The target is an alpha/beta hydrolase from Galactobacillus timonensis.

Target sequence: MDVSVFELDGKRITVFPGVSGSPVVYLNCFEDPSEEIDRQIGLPHSLVCISRMNWNNDLSPWRADGLSRRDPPFEGGADTYLAWLGSAVIPAVEKGLQKPGNRIIAGYSLAGLFALYAVYQCDLFTRCVSASGSLWYPGFVDFCRAHPCSTSLTDVYLSLGDREHLTRQPVLASVRSCTEEIYQLLDARGIRCMLEWNPGSHFVDEQQRLCRGIRRCLGEKQ

Starting minibinder sequence: SDLQQLRYYLSMARYYVAIDFDREENKRIARKLIRKAMRRARRIGNEEMLEVLERILAALDRGESGAGEFERGLDILEAARRR

Predicted complex (target, then binder):
């Protein structure tokens, strides 16, 4: 089956179909995807990339200040975006897939935060990948403490660069401790949760880190 | 959008230039991000922004921060958004 690209409500949807029965990976992308991300996953899967969303607003759970005075705030549009993903994107894409399997929500950075938020807010996904996720997001750890995950959730992969917390920005500096605490919360709830440390800071080997997380959720051994 | 991506890459490059440890690694990251911003500026056709981004790269090659050029780039983006 061939790669398809279409527009839906102002966003771009790129579908890399897999063989019948394959798991379906949903990936919110900062940039339009290339074929390389699909090839780098390598295991049987369908990949659905969504791009051209309003990154800061569609992928953030609630309003928060920008990281500096010149940065725009996060507007907290994730509930609306998640509802759209479930009601519009999933039906439109999966009509064209042969016996679509279990759904995985994946993301890097703010999209990793969104992936975790999604598995708290709905039952659409059984597995979650947060690679270098923005888990420092104000109030997010408190949210995770206070709320159960979806009962559909079985597996979570978390990763973080081992130097991402080395910064003078206090919010970003908390990312390591926030990620570790969320790992402990998920583990204590009996979810199969992995936490992996990658060499370097946030903008190092981003696609490799993301694809590694996706492969682990697809069943790749260490 | 191309403007959203350009703003993000410029802002993150500015952030990484300001970090005073791991300077060689952070300088490499800043250059990577500026080059990503340049690709967006070319797609938009914003020559003024391209000139600013080129001056940032030149400043980084000289071991300078490029702080004034970063502020000018952000000003250009704010003007472009209002249009």
């Amino acid at each position: 089956m061939d790669v398809s690209v279409f527009e839906l409500d102002g966003k771009r949807i790129t579908v890399f179909p897999g063989v019948s029965g394959s798991p379906v990976v949903y990936l919110n992308c900062f940039e339009d995807p290339s074929e390389e991300i699909d090839r780098q996953i390598g295991l049987p899967h369908s990949l659905v990339c969504i791009s051209r969303m309003n990154w800061n607003n569609d992928l953030s759970p609630w309003r928060a200040d920008g990281l500096s005075r010149r940065d725009p705030p996060f507007e907290g549009g994730a509930d609306t975006y998640l509802a759209w993903l479930g009601s519009a994107v999933i039906p439109a894409v999966e009509k064209g897939l042969q016996k679509p399997g279990n759904r995985i929500i994946a993301g890097y950075s703010l999209a990793g935060l969104f992936a975790l938020y999604a598995v708290y807010q709905c039952d659409l996904f059984t597995r979650c990948v947060s690679a270098s996720g923005s888990l420092w997001y104000p109030g997010f750890v408190d949210f995770c403490r206070a709320h159960p995950c979806s009962t559909s959730l079985t597996d979570v992969y978390l990763s973080l660069g081992d130097r991402e917390h080395l910064t003078r920005q206090p919010v970003l500096a908390s990312v390591r401790s926030c990620t570790e605490e969320i790992y402990q919360l998920l583990d204590a709830r009996g979810i199969r949760c992995m936490l992996e440390w990658n060499p370097g800071s946030h903008f190092v080997d981003e696609q490799q880190r993301l694809c590694r997380g996706i492969r682990r959720c697809l069943g790749e051994k260490q | 959008s191309d403007l959203q991506q350009l703003r993000y890459y410029l802002s993150m490059a500015r952030y990484y230039v300001a970090i005073d440890f791991d300077r060689e690694e952070n300088k490499r990251i800043a250059r990577k991000l500026i080059r990503k911003a340049m690709r967006r500026a070319r797609r938009i056709g914003n020559e003024e922004m391209l000139e600013v981004l080129e001056r940032i790269l030149a400043a980084l090659d000289r071991g300078e921060s490029g702080a004034g050029e970063f502020e000018r780039g952000l000003d250009i983006l704010e003007a472009a958004r209002r249009r």

Every structure and binding outcome here is a prediction from modeled complexes, not a measurement.

The first step is F21R+K32R+E71D. The binder's Phe21 rests against target Leu166 and Thr167, its Lys32 bonds to target Glu206 and the Phe203 backbone, and its Glu71 pairs with target Arg70. The predicted result is a setback, so the starting design remains the parent sequence, the one each step builds on and is compared with. Arg32 and Asp71 preserve the old interactions, while Arg21 only grazes Leu166. Lost hydrophobic packing is a likely cause, though the substitutions are not tested separately.

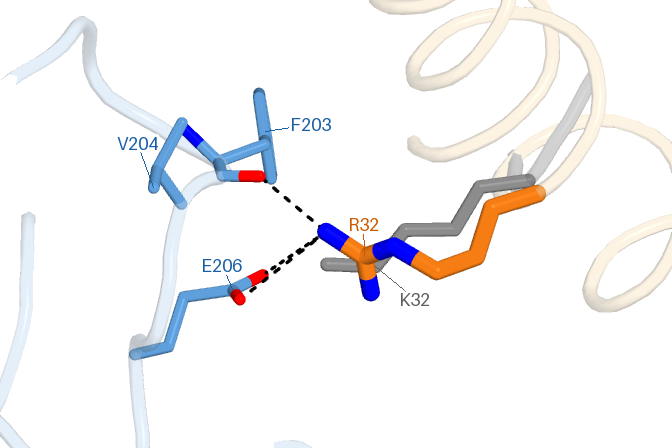
K32R beside target Phe203, Val204 and Glu206, with the old side chain in gray, the new one in orange and target residues in blue. The close-ups each come from a single predicted structure, whose polar contacts are dashed; a bond that most other predictions lack is treated as absent in the text.

Next comes E78R, in the binder's fourth helix, where Glu78 forms a salt bridge with target Arg70. In this model, it appears to leave the binder much worse at binding, and it is dropped. Arg78 finds no lasting partner, and the binder's Gln4 and Ser11 lose hydrogen bonds to the target. Reversing the charge probably turns attraction to Arg70 into repulsion.

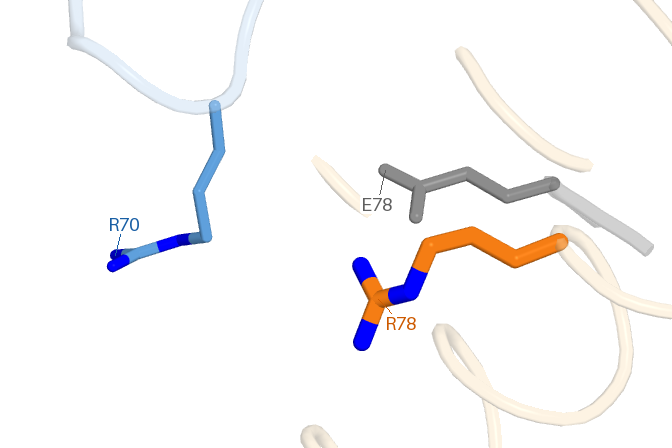
E78R with target Arg70.

Q5R+S11R+K36A replaces the binder residues that touch target Phe30, Asp71 and Glu31, respectively. As far as predicted binding goes, the combination is strongly detrimental and is discarded. Arg5 adds a bond to the target's Met53 backbone and Arg11 pairs with Asp71, but Ala36 cannot keep the Glu31 salt bridge. The binder's Gln4 and Arg7 also lose their bonds to the target backbone, so the bulky arginines may be displacing the first helix.

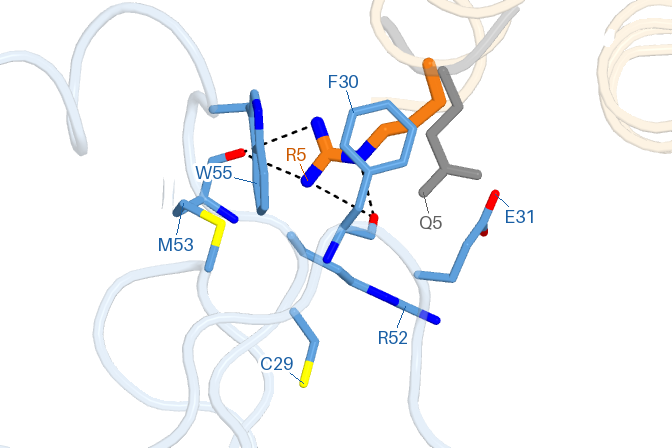
Q5R near target Phe30, Glu31, Met53 and Trp55.

Y15H changes a first-helix tyrosine that hydrogen-bonds to target Thr167 and leans on Gln169 and Leu172. Once it is in the sequence, affinity is expected to be higher, and it joins the parent sequence. His15 keeps the Thr167 bond and the Gln169 contact but gives up Leu172. A smaller polar ring may fit this spot more comfortably, although the contacts alone don't explain the gain.

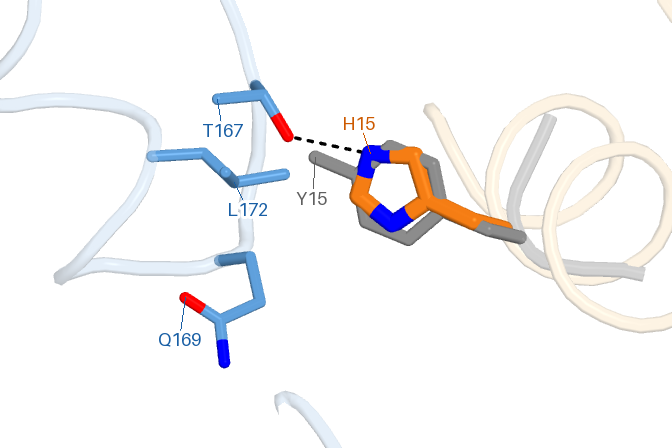
Y15H with target Thr167, Gln169 and Leu172.

D20N removes a charge from a binder loop, where Asp20 now only brushes target Arg168. The prediction amounts to a neutral change, and the parent sequence keeps Asp20. Asn20 makes the same faint contact, which suggests that the charge contributes little here.

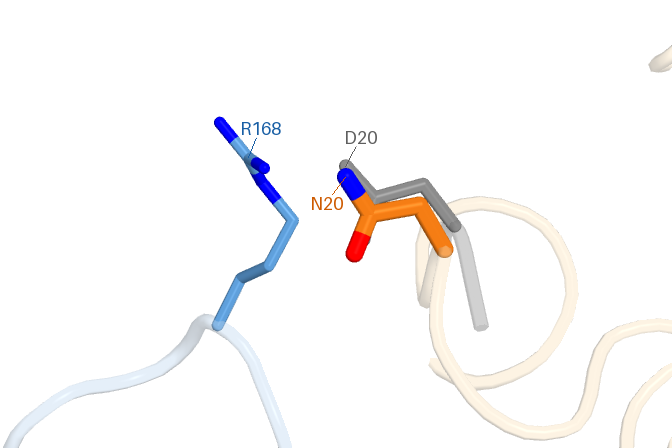
D20N with target Arg168.

In Q4R+I19S+E25F, the outgoing Gln4 bonds to the backbone of target Met53 and Trp55, Ile19 lies against target Thr167, and Glu25 skims target Val204. The modeled binder appears worse at binding, so none of these is kept. Phe25 settles against Val204, but Arg4 merely grazes target Asn54 and Ser19 hardly reaches target Leu166. The lost backbone bonds and Thr167 contact plausibly outweigh the new packing.

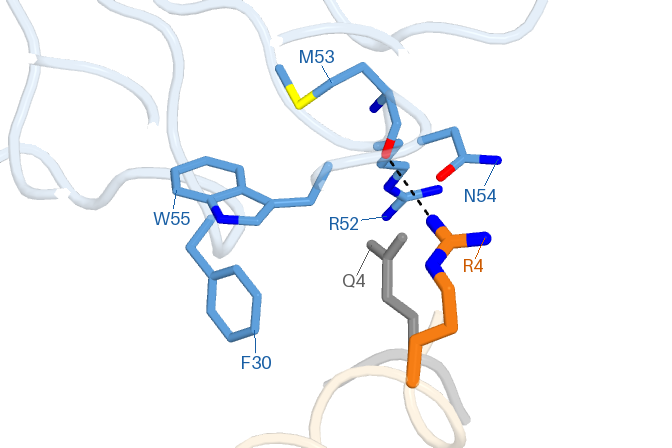
Q4R near target Met53, Asn54 and Trp55.

Y8L+Y16V+E78A replaces the binder's Tyr8, which touches target Phe30 and Phe203, its Tyr16, also against Phe203, and its Glu78, paired with target Arg70. For predicted binding this is highly detrimental, and the parent sequence stands. Leu8 contacts target Phe30, Trp55 and Pro72, Val16 still reaches Phe203, and Ala78 loses the salt bridge. That loss echoes E78R, but thinner aromatic cover over Phe203 could matter too.

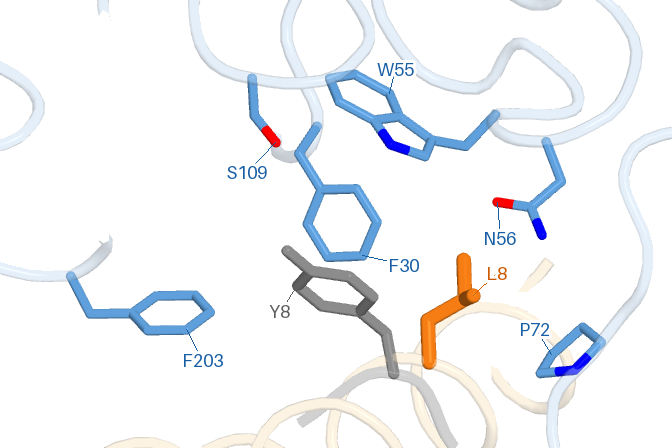
Y8L among target Phe30, Trp55, Pro72 and Phe203.

D22E+K36Q+E78L alters binder residues that form salt bridges with target Arg163, Glu31 and Arg70, respectively. With these in place, computed affinity is far lower, and they are set aside. Glu22 holds on to Arg163, but Gln36 scarcely meets Glu31 and Leu78 lets go of Arg70. Arginine, alanine and leucine at position 78 have all accompanied large losses, pointing to a need for the acid, though losing Lys36 may contribute.

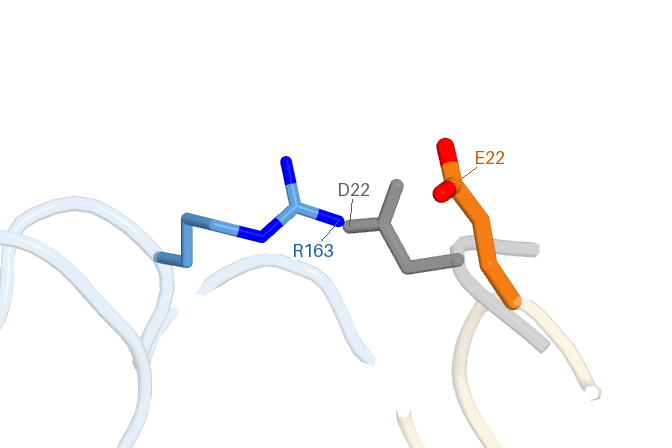
D22E with target Arg163.

E71R changes the binder's Glu71, another salt-bridge partner of target Arg70. In summary, the prediction is a major setback, and Glu71 stays. Arg71 makes only glancing contact with Arg70, while the binder's Gln4 loses its bonds to the target backbone and its Lys36 parts from target Glu31. As at position 78, placing like charges together probably unsettles the wider interface.

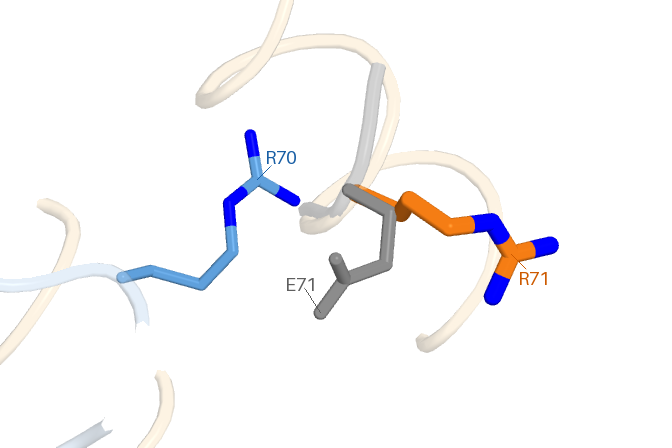
E71R with target Arg70.

A18E+I19N+F21L reworks the end of the first helix and the following loop. The backbone of the binder's Ala18 bonds to target Arg168, its Ile19 touches target Thr167, and its Phe21 covers target Leu166 and Thr167. In this model the binder appears better at binding, and all three substitutions enter the parent sequence. Glu18 has no consistent partner, but Asn19 adds a bond to the Leu166 backbone and Leu21 extends the packing to Arg168. A closer fit to this target loop is a reasonable explanation, though no single substitution can be credited.

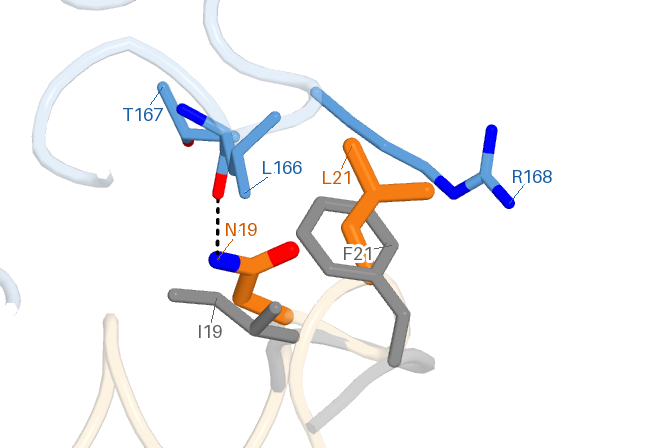
F21L and I19N with target Leu166, Thr167 and Arg168.

The next step is S1M+M12W+D20N. The binder's Ser1 makes no regular contact, its Met12 sits against target Phe203, and its Asp20 now forms a salt bridge with target Arg168. As far as predicted binding goes, the set is beneficial and is carried forward. Met1 reaches target Arg52, and Trp12 spans target Leu172, His202 and Phe203. The binder's Tyr16 gains hydrogen bonds to target Ser201 and the His202 backbone, although Asn20 gives up the salt bridge and Asn19 loses its earlier contacts. The large tryptophan ring probably fills this partly hydrophobic patch better, but it is never tested alone.

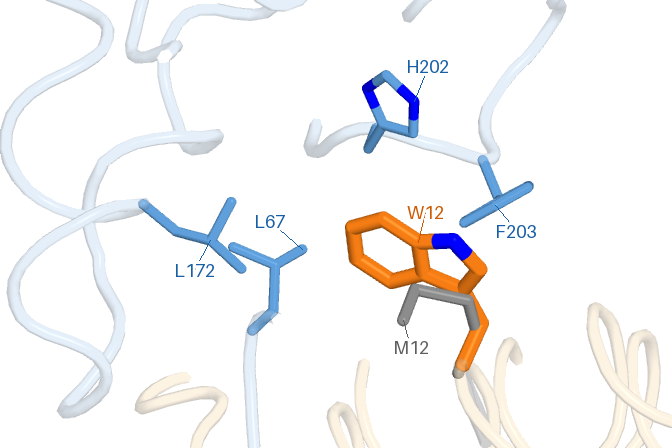
M12W with target Leu67, Leu172, His202 and Phe203.

Q5F+R40K+R83Q replaces the binder's Gln5, which touches target Phe30 and bonds to its backbone, its Arg40, paired with target Glu31, and its Arg83, which has no stable partner. Expected affinity is essentially unchanged, and the substitutions are not adopted. Phe5 lies against Phe30 and Glu31, Lys40 keeps the salt bridge, and Gln83 stays unengaged. The added packing may offset the lost hydrogen bond.

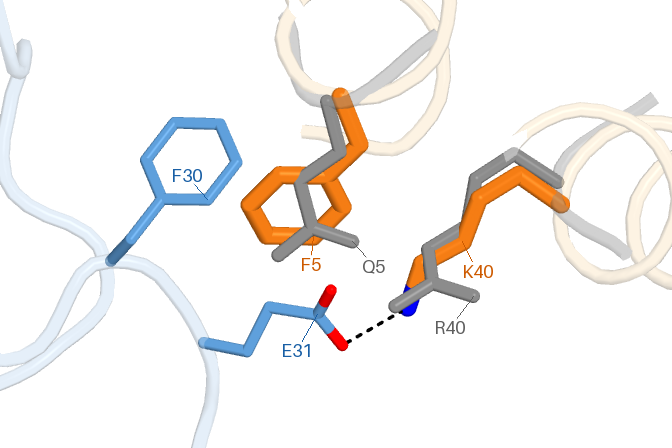
Q5F and R40K with target Phe30 and Glu31.

Y8I changes the binder tyrosine that contacts target Phe30 and Phe203. The computed verdict is a neutral change, so Tyr8 stays. Ile8 keeps Phe30 and trades Phe203 for target Trp55. An aromatic ring seems optional here, which hints that the similar Y8L was not the main problem in its step.

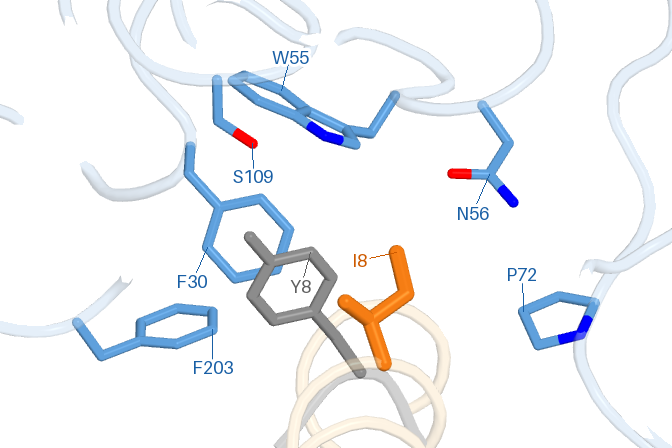
Y8I among target Phe30, Trp55, Pro72 and Phe203.

R40K on its own swaps the second-helix arginine that pairs with target Glu31. In this model, it leaves the binder no better or worse at binding, and the parent sequence retains Arg40. Lys40 forms the same salt bridge, so either positive side chain appears to serve.

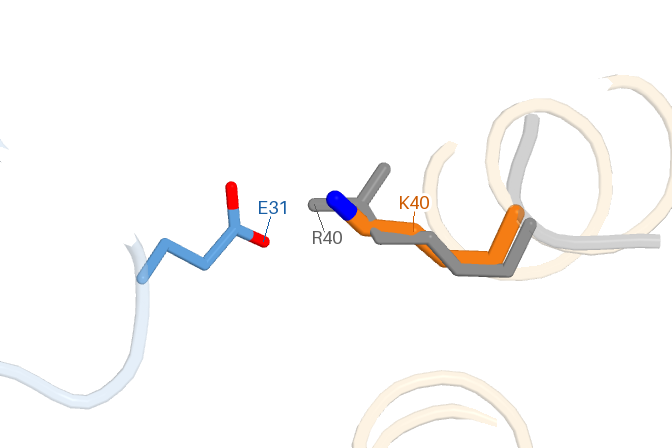
R40K with target Glu31.

L74M changes a fourth-helix leucine that rests against target Arg70. For predicted binding it is neutral, and it is not kept. Met74 makes the same contact, presumably because either nonpolar side chain can lie along the arginine.

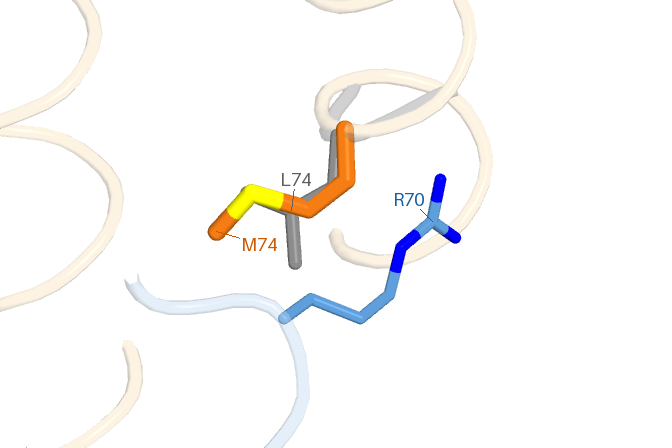
L74M with target Arg70.

The best design overall carries S1M+M12W+Y15H+A18E+I19N+D20N+F21L. It is predicted to bind far better than the starting design, and its interface is modeled with confidence.

Final sequence: MDLQQLRYYLSWARHYVENNLDREENKRIARKLIRKAMRRARRIGNEEMLEVLERILAALDRGESGAGEFERGLDILEAARRR

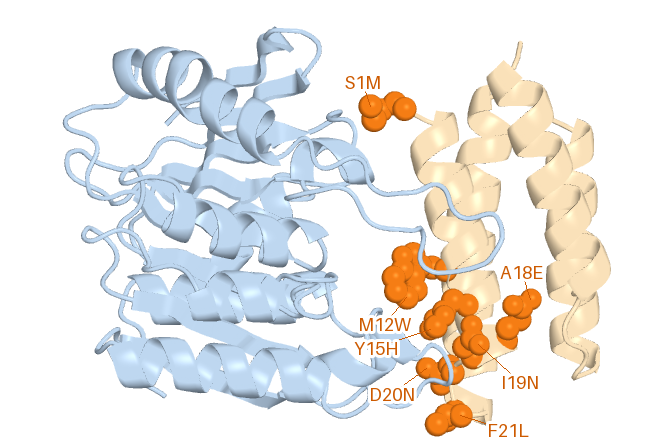
The whole final complex, with the target in pale blue, the binder in pale orange and side chains that differ from the start as orange spheres.

The predictions most clearly favor an acidic patch facing target Arg70, formed by the binder's Glu71, Asp75 and Glu78 beside a nonpolar residue at 74. They argue against arginine at 71 or 78, and probably against any loss of the acid at 78. Elsewhere, the favored design pairs its Asp22 with target Arg163, Lys32 with target Glu206, and Arg40 with target Glu31, where lysine does as well.

Around target Phe203, the models favor large hydrophobic side chains, with the binder's Trp12 and Tyr16 backed by Ile29 and Leu33. Binder positions 8 and 9 cover target Phe30, and 8 accepts tyrosine or isoleucine. Along the target loop from Leu166 to Gln169, histidine is preferred to tyrosine at binder position 15, and the best combination has Asn19 and a nonpolar Leu21, with no apparent need for a charge at 20.

Finally, the predictions favor keeping the binder's Gln4 bonded to the backbone of target Met53 and Trp55. Arginine at binder position 4, 5, 11 or 21 and removal of Lys36 call for caution, since each appears only in combinations predicted to bind worse.